Side-chain changes in a nanobody directed at the glycine cleavage system H protein

Target, the glycine cleavage system H protein: MTKSAEELTFLDNIHYYKEHTWAMVEGNQLKIGITDFAQDNLGNIIFVELPNAGESFDKGEEFGQAESAKTVSALYMPISGEIIDVNNQLEDAPQNVNEDPYGTGWMIIVKPNNISEVSELLTKEEYINLINQ

Starting binder, a 120-residue nanobody: QVQLQESGGGLVQAGGSLRLSCAASGSISNINAMGWYRQAPGKQRELVAAIRSRGGTYYANSVKGRFTISRDNAANTVYLQMNSLKPEDTAVYYCNVIRFIGFLNKDDYWGQGTQVTVSS

Predicted structure:
């Protein structure tokens, strides 16, 4: 049984996307991962496929995939940009996504094409309202 | 929609090899992932191996080092090379094709299954 929103963790100072990725602004770059809601719905993650540094993606485009024992899901760009780093520790420890989705479970670092796209992303309250629908 | 045709199953002695094939046809644009599941009698269907359009692979722990998945994107065909087969690998093997339409939202297509039987 998946957790209710009260049982899940959400951070105030990050941005959320309707396809359940989060974006944390770090200087002029963005750190990206999937939300606590997303990891809870996937279940125990056994594999994460991430892009290579130097690849570019549009907002809403699939950048990778996450697999659990029962299902697989695409992972979606919350903002347009170029991949500048990926979390290679997820190759050996994909469970970090379940255990610490906002910390050690981070997935990619992105140089945004246009940082103003961040204003289109959801606040914590808007995201919680989305997942409660 | 998408039609899947598996082949390559059969009866083999323990330690032997088989190669499964699955060809996808029909409305095959935007196929994101292809893979193999298996189901033994009385058990739930389990993921065996998967390969993505970008080439990333996954293997269940029970088959790592023995099975190899590969994909011919031009032919929309996925292969499972099964070496060092064990009686525990006996199952119906199903090809699966996934088209993603959003987070946890996907169209799944399944083949009819091909029997693999490994005798001791």
């Amino acid at each position: 049984m998946t957790k209710s929103a009260e049982e899940l963790t959400f951070l105030d100072n990050i941005h959320y996307y309707k396809e359940h990725t989060w974006a944390m602004v770090e200087g002029n770059q963005l750190k990206i991962g999937i939300t606590d809601f997303a990891q809870d719905n996937l279940g125990n993650i056994i594999f994460v496929e991430l892009p290579n540094a130097g690849e570019s993606f549009d907002k809403g485009e699939e950048f990778g995939q996450a697999e659990s024992a029962k299902t697989v899901s695409a992972l979606y760009m919350p903002i347009s940009g170029e991949i500048i780093d990926v979390n290679n520790q997820l190759e050996d420890a994909p469970q970090n996504v379940n255990e610490d989705p906002y910390g050690t479970g981070w997935m990619i670092i992105v140089k945004p094409n246009n940082i103003s796209e961040v204003s289109e992303l959801l606040t914590k309250e808007e995201y919680i309202n989305l997942i409660n629908q | 929609q998408v039609q899947l045709q598996e082949s390559g199953g059969g009866l083999v002695q323990a330690g032997g090899s088989l190669r499964l094939s699955c060809a996808a046809s029909g409305s095959i644009s935007n196929i994101n992932a292809m893979g193999w599941y298996r189901q033994a009698p009385g058990k739930q269907r389990e993921l065996v191996a998967a390969i993505r359009s970008r080439g990333g692979t996954y293997y269940a722990n029970s088959v790592k080092g023995r099975f190899t998945i590969s994909r011919d994107n031009a032919a929309n065909t996925v292969y499972l090379q099964m070496n060092s087969l064990k009686p525990e690998d006996t199952a119906v093997y199903y090809c699966n094709v996934i088209r993603f339409i959003g987070f946890l939202n996907k169209d799944d297509y399944w083949g009819q299954g091909t029997q693999v039987t490994v005798s001791s």

Residues are numbered sequentially along each chain, without an antibody numbering scheme. All structures and binding effects described here are computed, and none has been measured.

The site has two main parts. In one, the binder's CDR2 meets strands where target Phe47 and Gln65 lie among the acidic Glu49, Glu55 and Glu67, while CDR1 reaches target Glu62. In the other, CDR3 lays Phe100, Phe103 and Leu104 across a target surface formed by the Val72 to Ala74 strand, His20, and the helical Ala38, Asn41 and Leu42. Each round mutates the baseline, meaning the best design so far, and is compared with it. Every mutation is in the binder.

1. With valine in place of Tyr58 and aspartate in place of Leu104, predicted binding is reduced. In the baseline, Tyr58 of CDR2 rests on target Phe47, while Leu104 of CDR3 lies against target Asn41, Leu42 and Ser73 and forms a backbone hydrogen bond with the last. The mutant cannot be placed reliably on the target. A carboxylate beside Leu42 is plausibly costly, but the two mutations cannot be judged separately, and neither is kept.

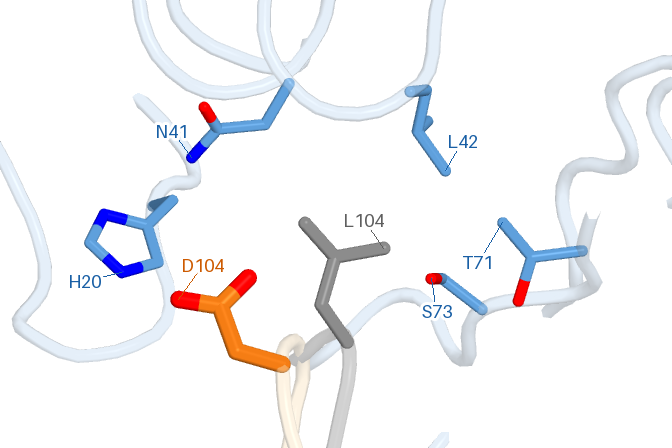
Aspartate in place of Leu104, with the old side chain in gray, the new one in orange, and target residues including Asn41, Leu42 and Ser73 in blue. These views use one predicted model apiece and draw its polar contacts as dashes; only those that persist from model to model count as bonds in the text.

2. Leucine in place of Phe100 scores below the baseline. This CDR3 ring covers target Gln65, Val72, Ser73 and Ala74, and the leucine variant yields no trustworthy bound structure. At this stage the interface may depend on the broad face of the ring, and phenylalanine stays.

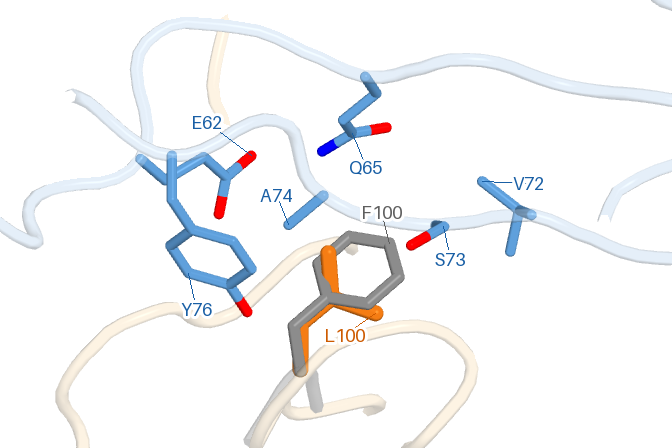
Leucine in place of Phe100, near target Gln65, Val72, Ser73 and Ala74.

3. Tyrosine in place of Phe100 is predicted to be damaging and is dropped. Again, a defined fit against target Gln65 and Val72 to Ala74 gives way to an uncertain arrangement. Aromatic character alone therefore seems insufficient, perhaps because the added hydroxyl is hard to accommodate.

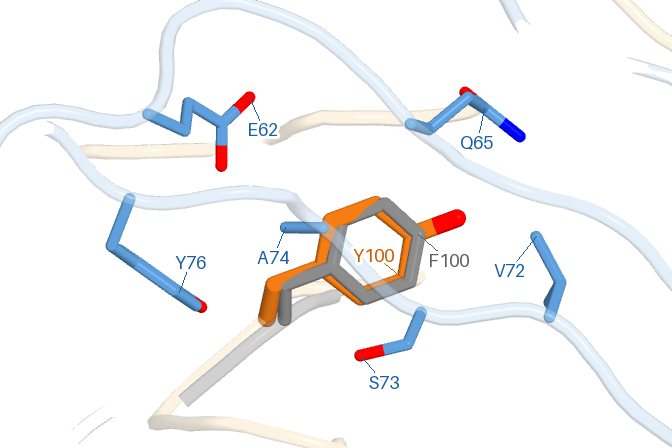
Tyrosine in place of Phe100, with target Glu62, Gln65 and Val72 to Ala74.

4. Glycine in place of Tyr58 leaves predicted binding about unchanged. Packing on target Phe47 almost disappears, while binder Lys106 gains a hydrogen bond to target Thr71, which may compensate. The ring appears dispensable in this design, which casts suspicion on the aspartate of round 1, although valine is not tested alone. The baseline retains Tyr58.

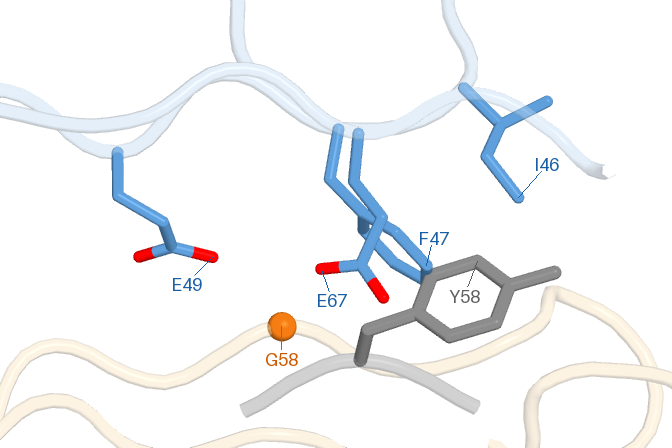
Glycine in place of Tyr58, beside target Ile46 and Phe47.

5. Lysine in place of Thr57 is predicted to be tolerated, without benefit. The CDR2 threonine only grazes target Phe47, and lysine finds no lasting partner. Positive charge seems to add little unless it reaches one of the target's carboxylates, and the mutation is set aside.

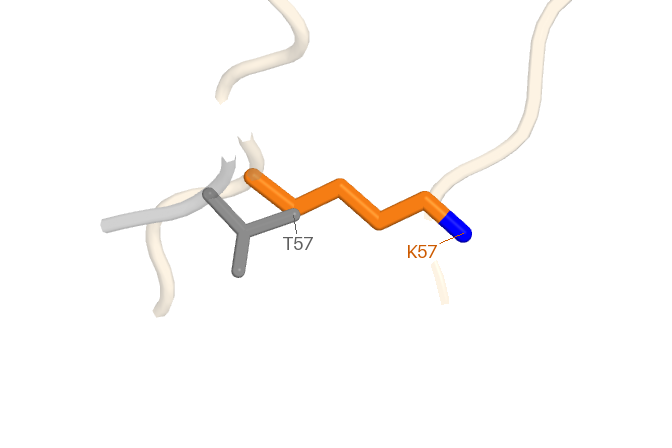
Lysine in place of Thr57, with no target residue near enough to be drawn.

6. The design with tyrosine in place of Arg52 is expected to be a stronger binder and becomes the baseline. The CDR2 arginine forms salt bridges with target Glu49 and Glu67 and a hydrogen bond with Gln65. Tyrosine gives these up, but preserves the packing against target Phe47, Glu49 and Gln65 and hydrogen bonds to Glu67. Nearby, binder Ser53 gains a hydrogen bond to target Gln65, and binder Arg54 settles against target Glu49 and Pro51. A rigid ring may seat the whole loop better, outweighing the lost charge pairs.

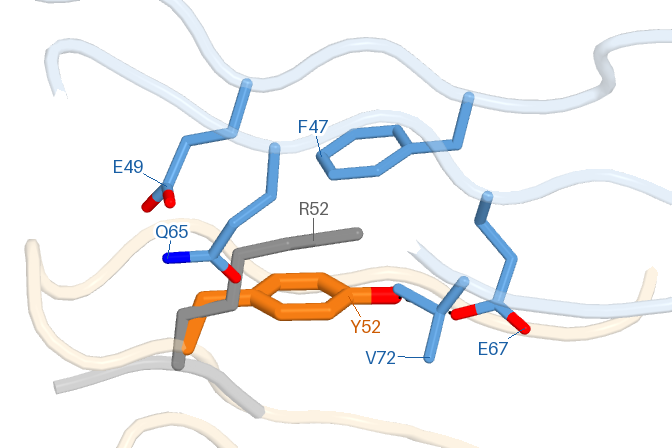
Tyrosine in place of Arg52, among target Phe47, Glu49, Gln65 and Glu67.

7. With arginine in place of Ala33, predicted binding is greatly improved. The CDR1 alanine scarcely reaches target Gln65, whereas arginine forms a salt bridge with target Glu67 and lies against Val72. The likely advantage is that a nearly idle position now supplies the charged partner that Glu67 lost in round 6. Arg33 is carried forward with Tyr52.

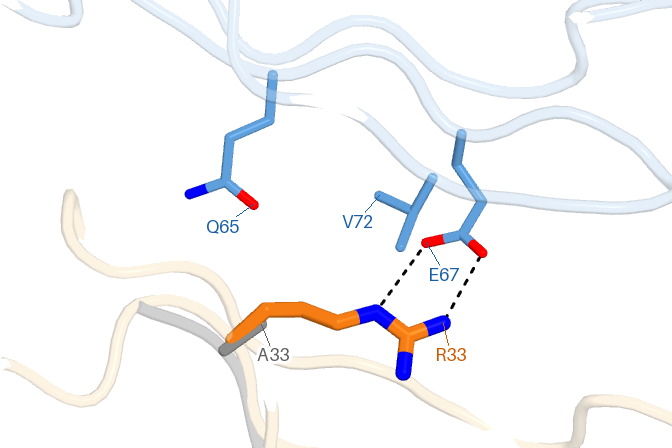
Arginine in place of Ala33, with target Gln65, Glu67 and Val72.

8. Isoleucine in place of Phe100 scores about level with the new baseline. It holds target Gln65 and Val72 to Ala74, but not Glu62, which the ring also touches in this background. Binder Ile98 replaces Arg33 against target Val72, and binder Phe103 gains contact with target Asn41, while CDR3 loses backbone hydrogen bonds to target Tyr76 and Glu19. These shifts apparently balance, and Phe100 remains.

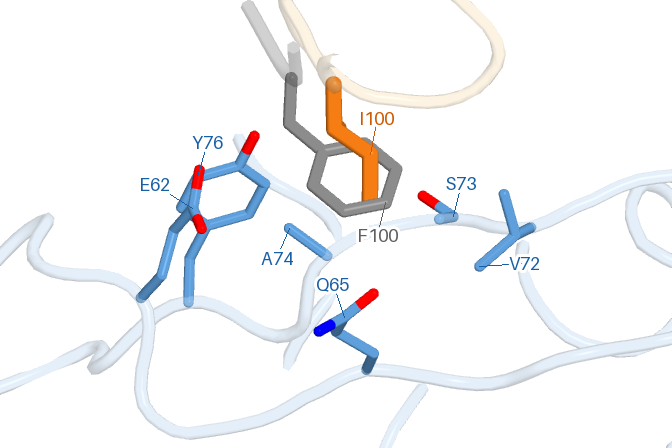
Isoleucine in place of Phe100, near target Glu62, Gln65 and Val72 to Ala74.

9. Leucine in place of both Phe100 and Ile101 makes little difference to predicted binding. Leu100 keeps the ring's contacts except target Glu62, and residue 101 only brushes target Tyr76 in either form. Ile98 again takes over from Arg33 at target Val72, and binder Phe103 reaches target Asn41, but Phe103 and Leu104 stop packing against target Ser73. The loop seems to adjust without net gain, so the pair is not adopted.

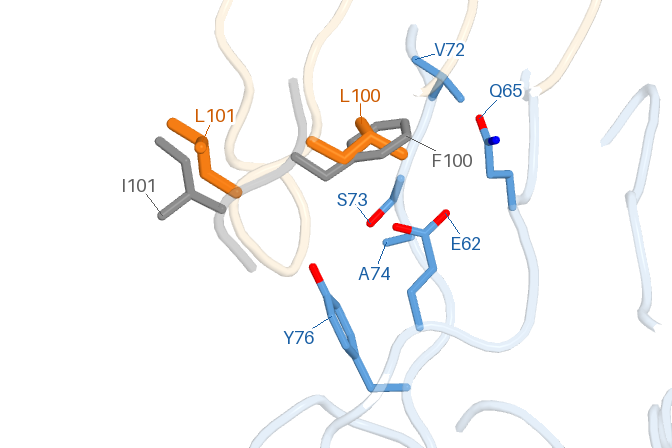
Leucine in place of Phe100 and Ile101, with target Gln65, Val72 to Ala74 and Tyr76.

10. Leucine in place of Phe100, on its own, is predicted to be neutral and is not retained. It covers target Gln65 and Val72 to Ala74, with the same shifts at Val72 and Asn41, while binder Phe103 loses its contacts with target Glu19 and Ser73. The identical mutation scores below the baseline in round 2. Tyr52 and Arg33, added since, probably anchor the binder well enough to accept a smaller side chain here.

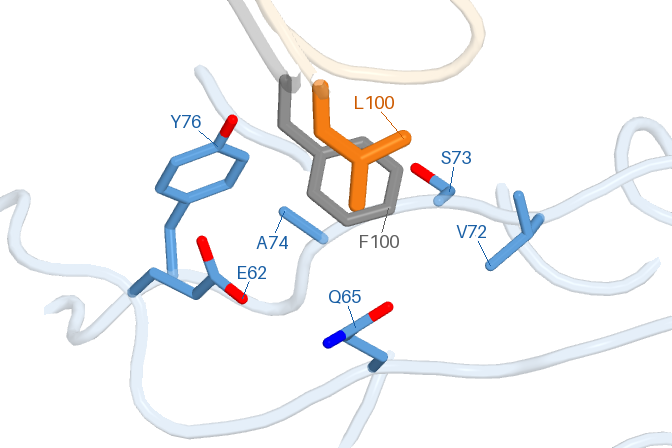
Leucine in place of Phe100, shown with target Glu62, Gln65, Val72 and Ala74.

11. Threonine in place of Tyr52 is expected to give a weaker binder. It still touches target Phe47, Glu49 and Gln65, but loses Glu67 and hydrogen bonds to Glu49 instead. Hydrogen bonds from binder Asn32 and Ser53 to target Gln65 vanish, as does that from binder Gly55 to target Glu49. This supports the idea that tyrosine both reaches Glu67 and positions its neighbours, and it stays.

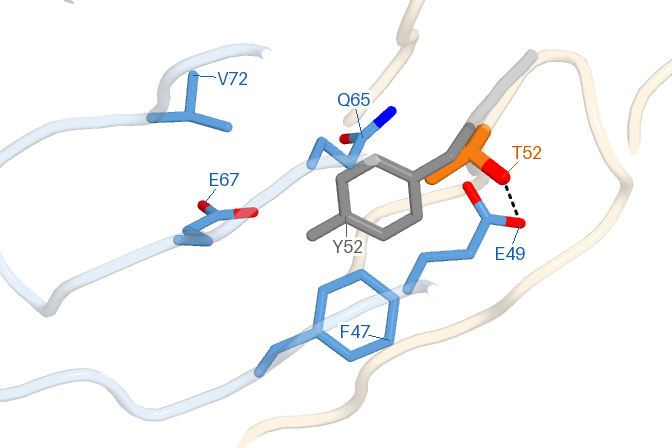
Threonine in place of Tyr52, among target Phe47, Glu49, Gln65 and Glu67.

12. With serine in place of Asp108, predicted binding is essentially unchanged. Neither residue at this CDR3 position has a persistent target contact, although binder Lys106 gains a hydrogen bond to target Thr71. Removing a negative charge outside the interface appears to offer little even against an acidic site, and the baseline stands.

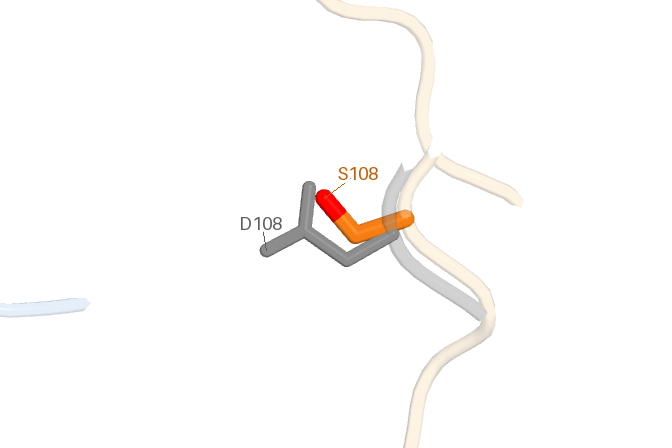
Serine in place of Asp108, with no target residue within drawing range.

13. Leucine in place of Ile101 scores on a par with the baseline and is left out. Both isomers merely skim target Tyr76, so the position of the branch probably matters little.

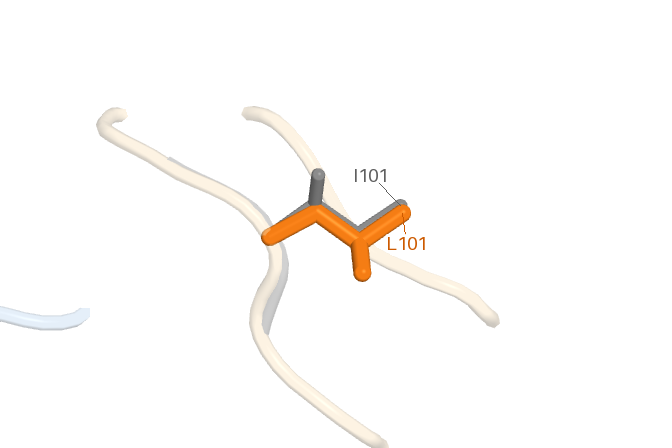
Leucine in place of Ile101, with no target residue close enough to appear.

14. Valine in place of Tyr58, together with threonine in place of Phe103, is predicted to be severely damaging. In the baseline, Tyr58 covers target Ile46 and Phe47. Phe103 fits against target His20, Ala38, Leu42 and Ser73 and makes a backbone hydrogen bond to Glu19. No dependable complex emerges for the mutant, which is discarded. A small polar threonine would plausibly leave the Phe103 site unfilled, but valine may share the blame.

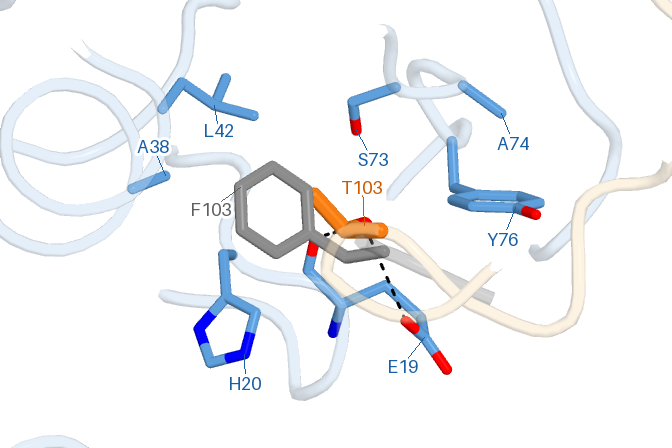
Threonine in place of Phe103, with target Glu19, His20, Ala38, Leu42 and Ser73.

15. Methionine in place of Tyr58 reduces predicted binding. It maintains contact with target Ile46 and Phe47 and adds Glu67, so the contacts do not readily explain the loss. Since glycine is tolerated in the earlier background, a strict need for a ring cannot be inferred either. Tyr58 is retained.

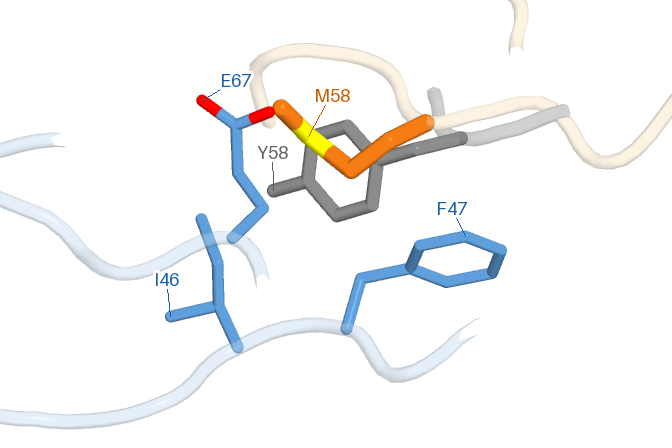
Methionine in place of Tyr58, beside target Ile46, Phe47 and Glu67.

16. The design with glycine in place of Asn30 and asparagine in place of Ile101 scores above the baseline, and both mutations are kept. Position 30 in CDR1 has no stable target contact before or after, and position 101 remains at the fringe of target Tyr76. Binder Asn32 loses a backbone hydrogen bond to target Gln65. The contacts do not account for the gain. Altered loop geometry or less exposed hydrophobic surface might, but neither mutation can be credited alone.

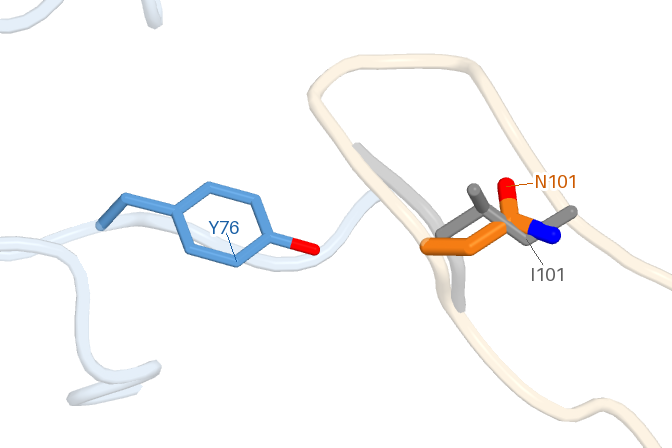
Asparagine in place of Ile101, near target Tyr76.

The best design is that of round 16, which carries Gly30, Arg33, Tyr52 and Asn101. It is expected to be a much stronger binder than the starting nanobody, and its interface is modelled with confidence.

Final sequence: QVQLQESGGGLVQAGGSLRLSCAASGSISGINRMGWYRQAPGKQRELVAAIYSRGGTYYANSVKGRFTISRDNAANTVYLQMNSLKPEDTAVYYCNVIRFNGFLNKDDYWGQGTQVTVSS

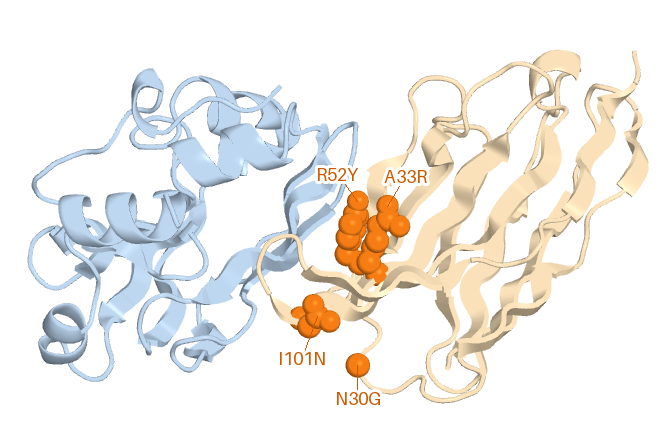
The whole final complex, with the target in pale blue, the binder in pale orange, and the side chains that differ from the start as orange spheres.

On the acidic strands, the predictions favor side chains that reach specific partners. Binder position 33 does best with arginine, paired with target Glu67, and position 52 with tyrosine, which spans target Phe47, Glu49 and Gln65 and hydrogen bonds to Glu67. Around them, binder Arg54 pairs with target Glu55, and the backbone of residues 54 to 56 bonds to target Glu49. Charge changes without a partner, as at binder positions 57 and 108, bring no predicted gain.

In CDR3, the predictions favor hydrophobic side chains at 100, 103 and 104. Phenylalanine is the safest choice at 100, with leucine or isoleucine tolerated once Tyr52 and Arg33 are present. Position 101 need not be hydrophobic, and asparagine there is favored in combination with Gly30. Nothing tried at 58 improves on tyrosine. The changes to avoid are threonine at 52, methionine at 58 and, at least in the starting background, tyrosine at 100. Small polar or charged replacements for Phe103 and Leu104 also look unfavorable, although each is tested only alongside valine at 58.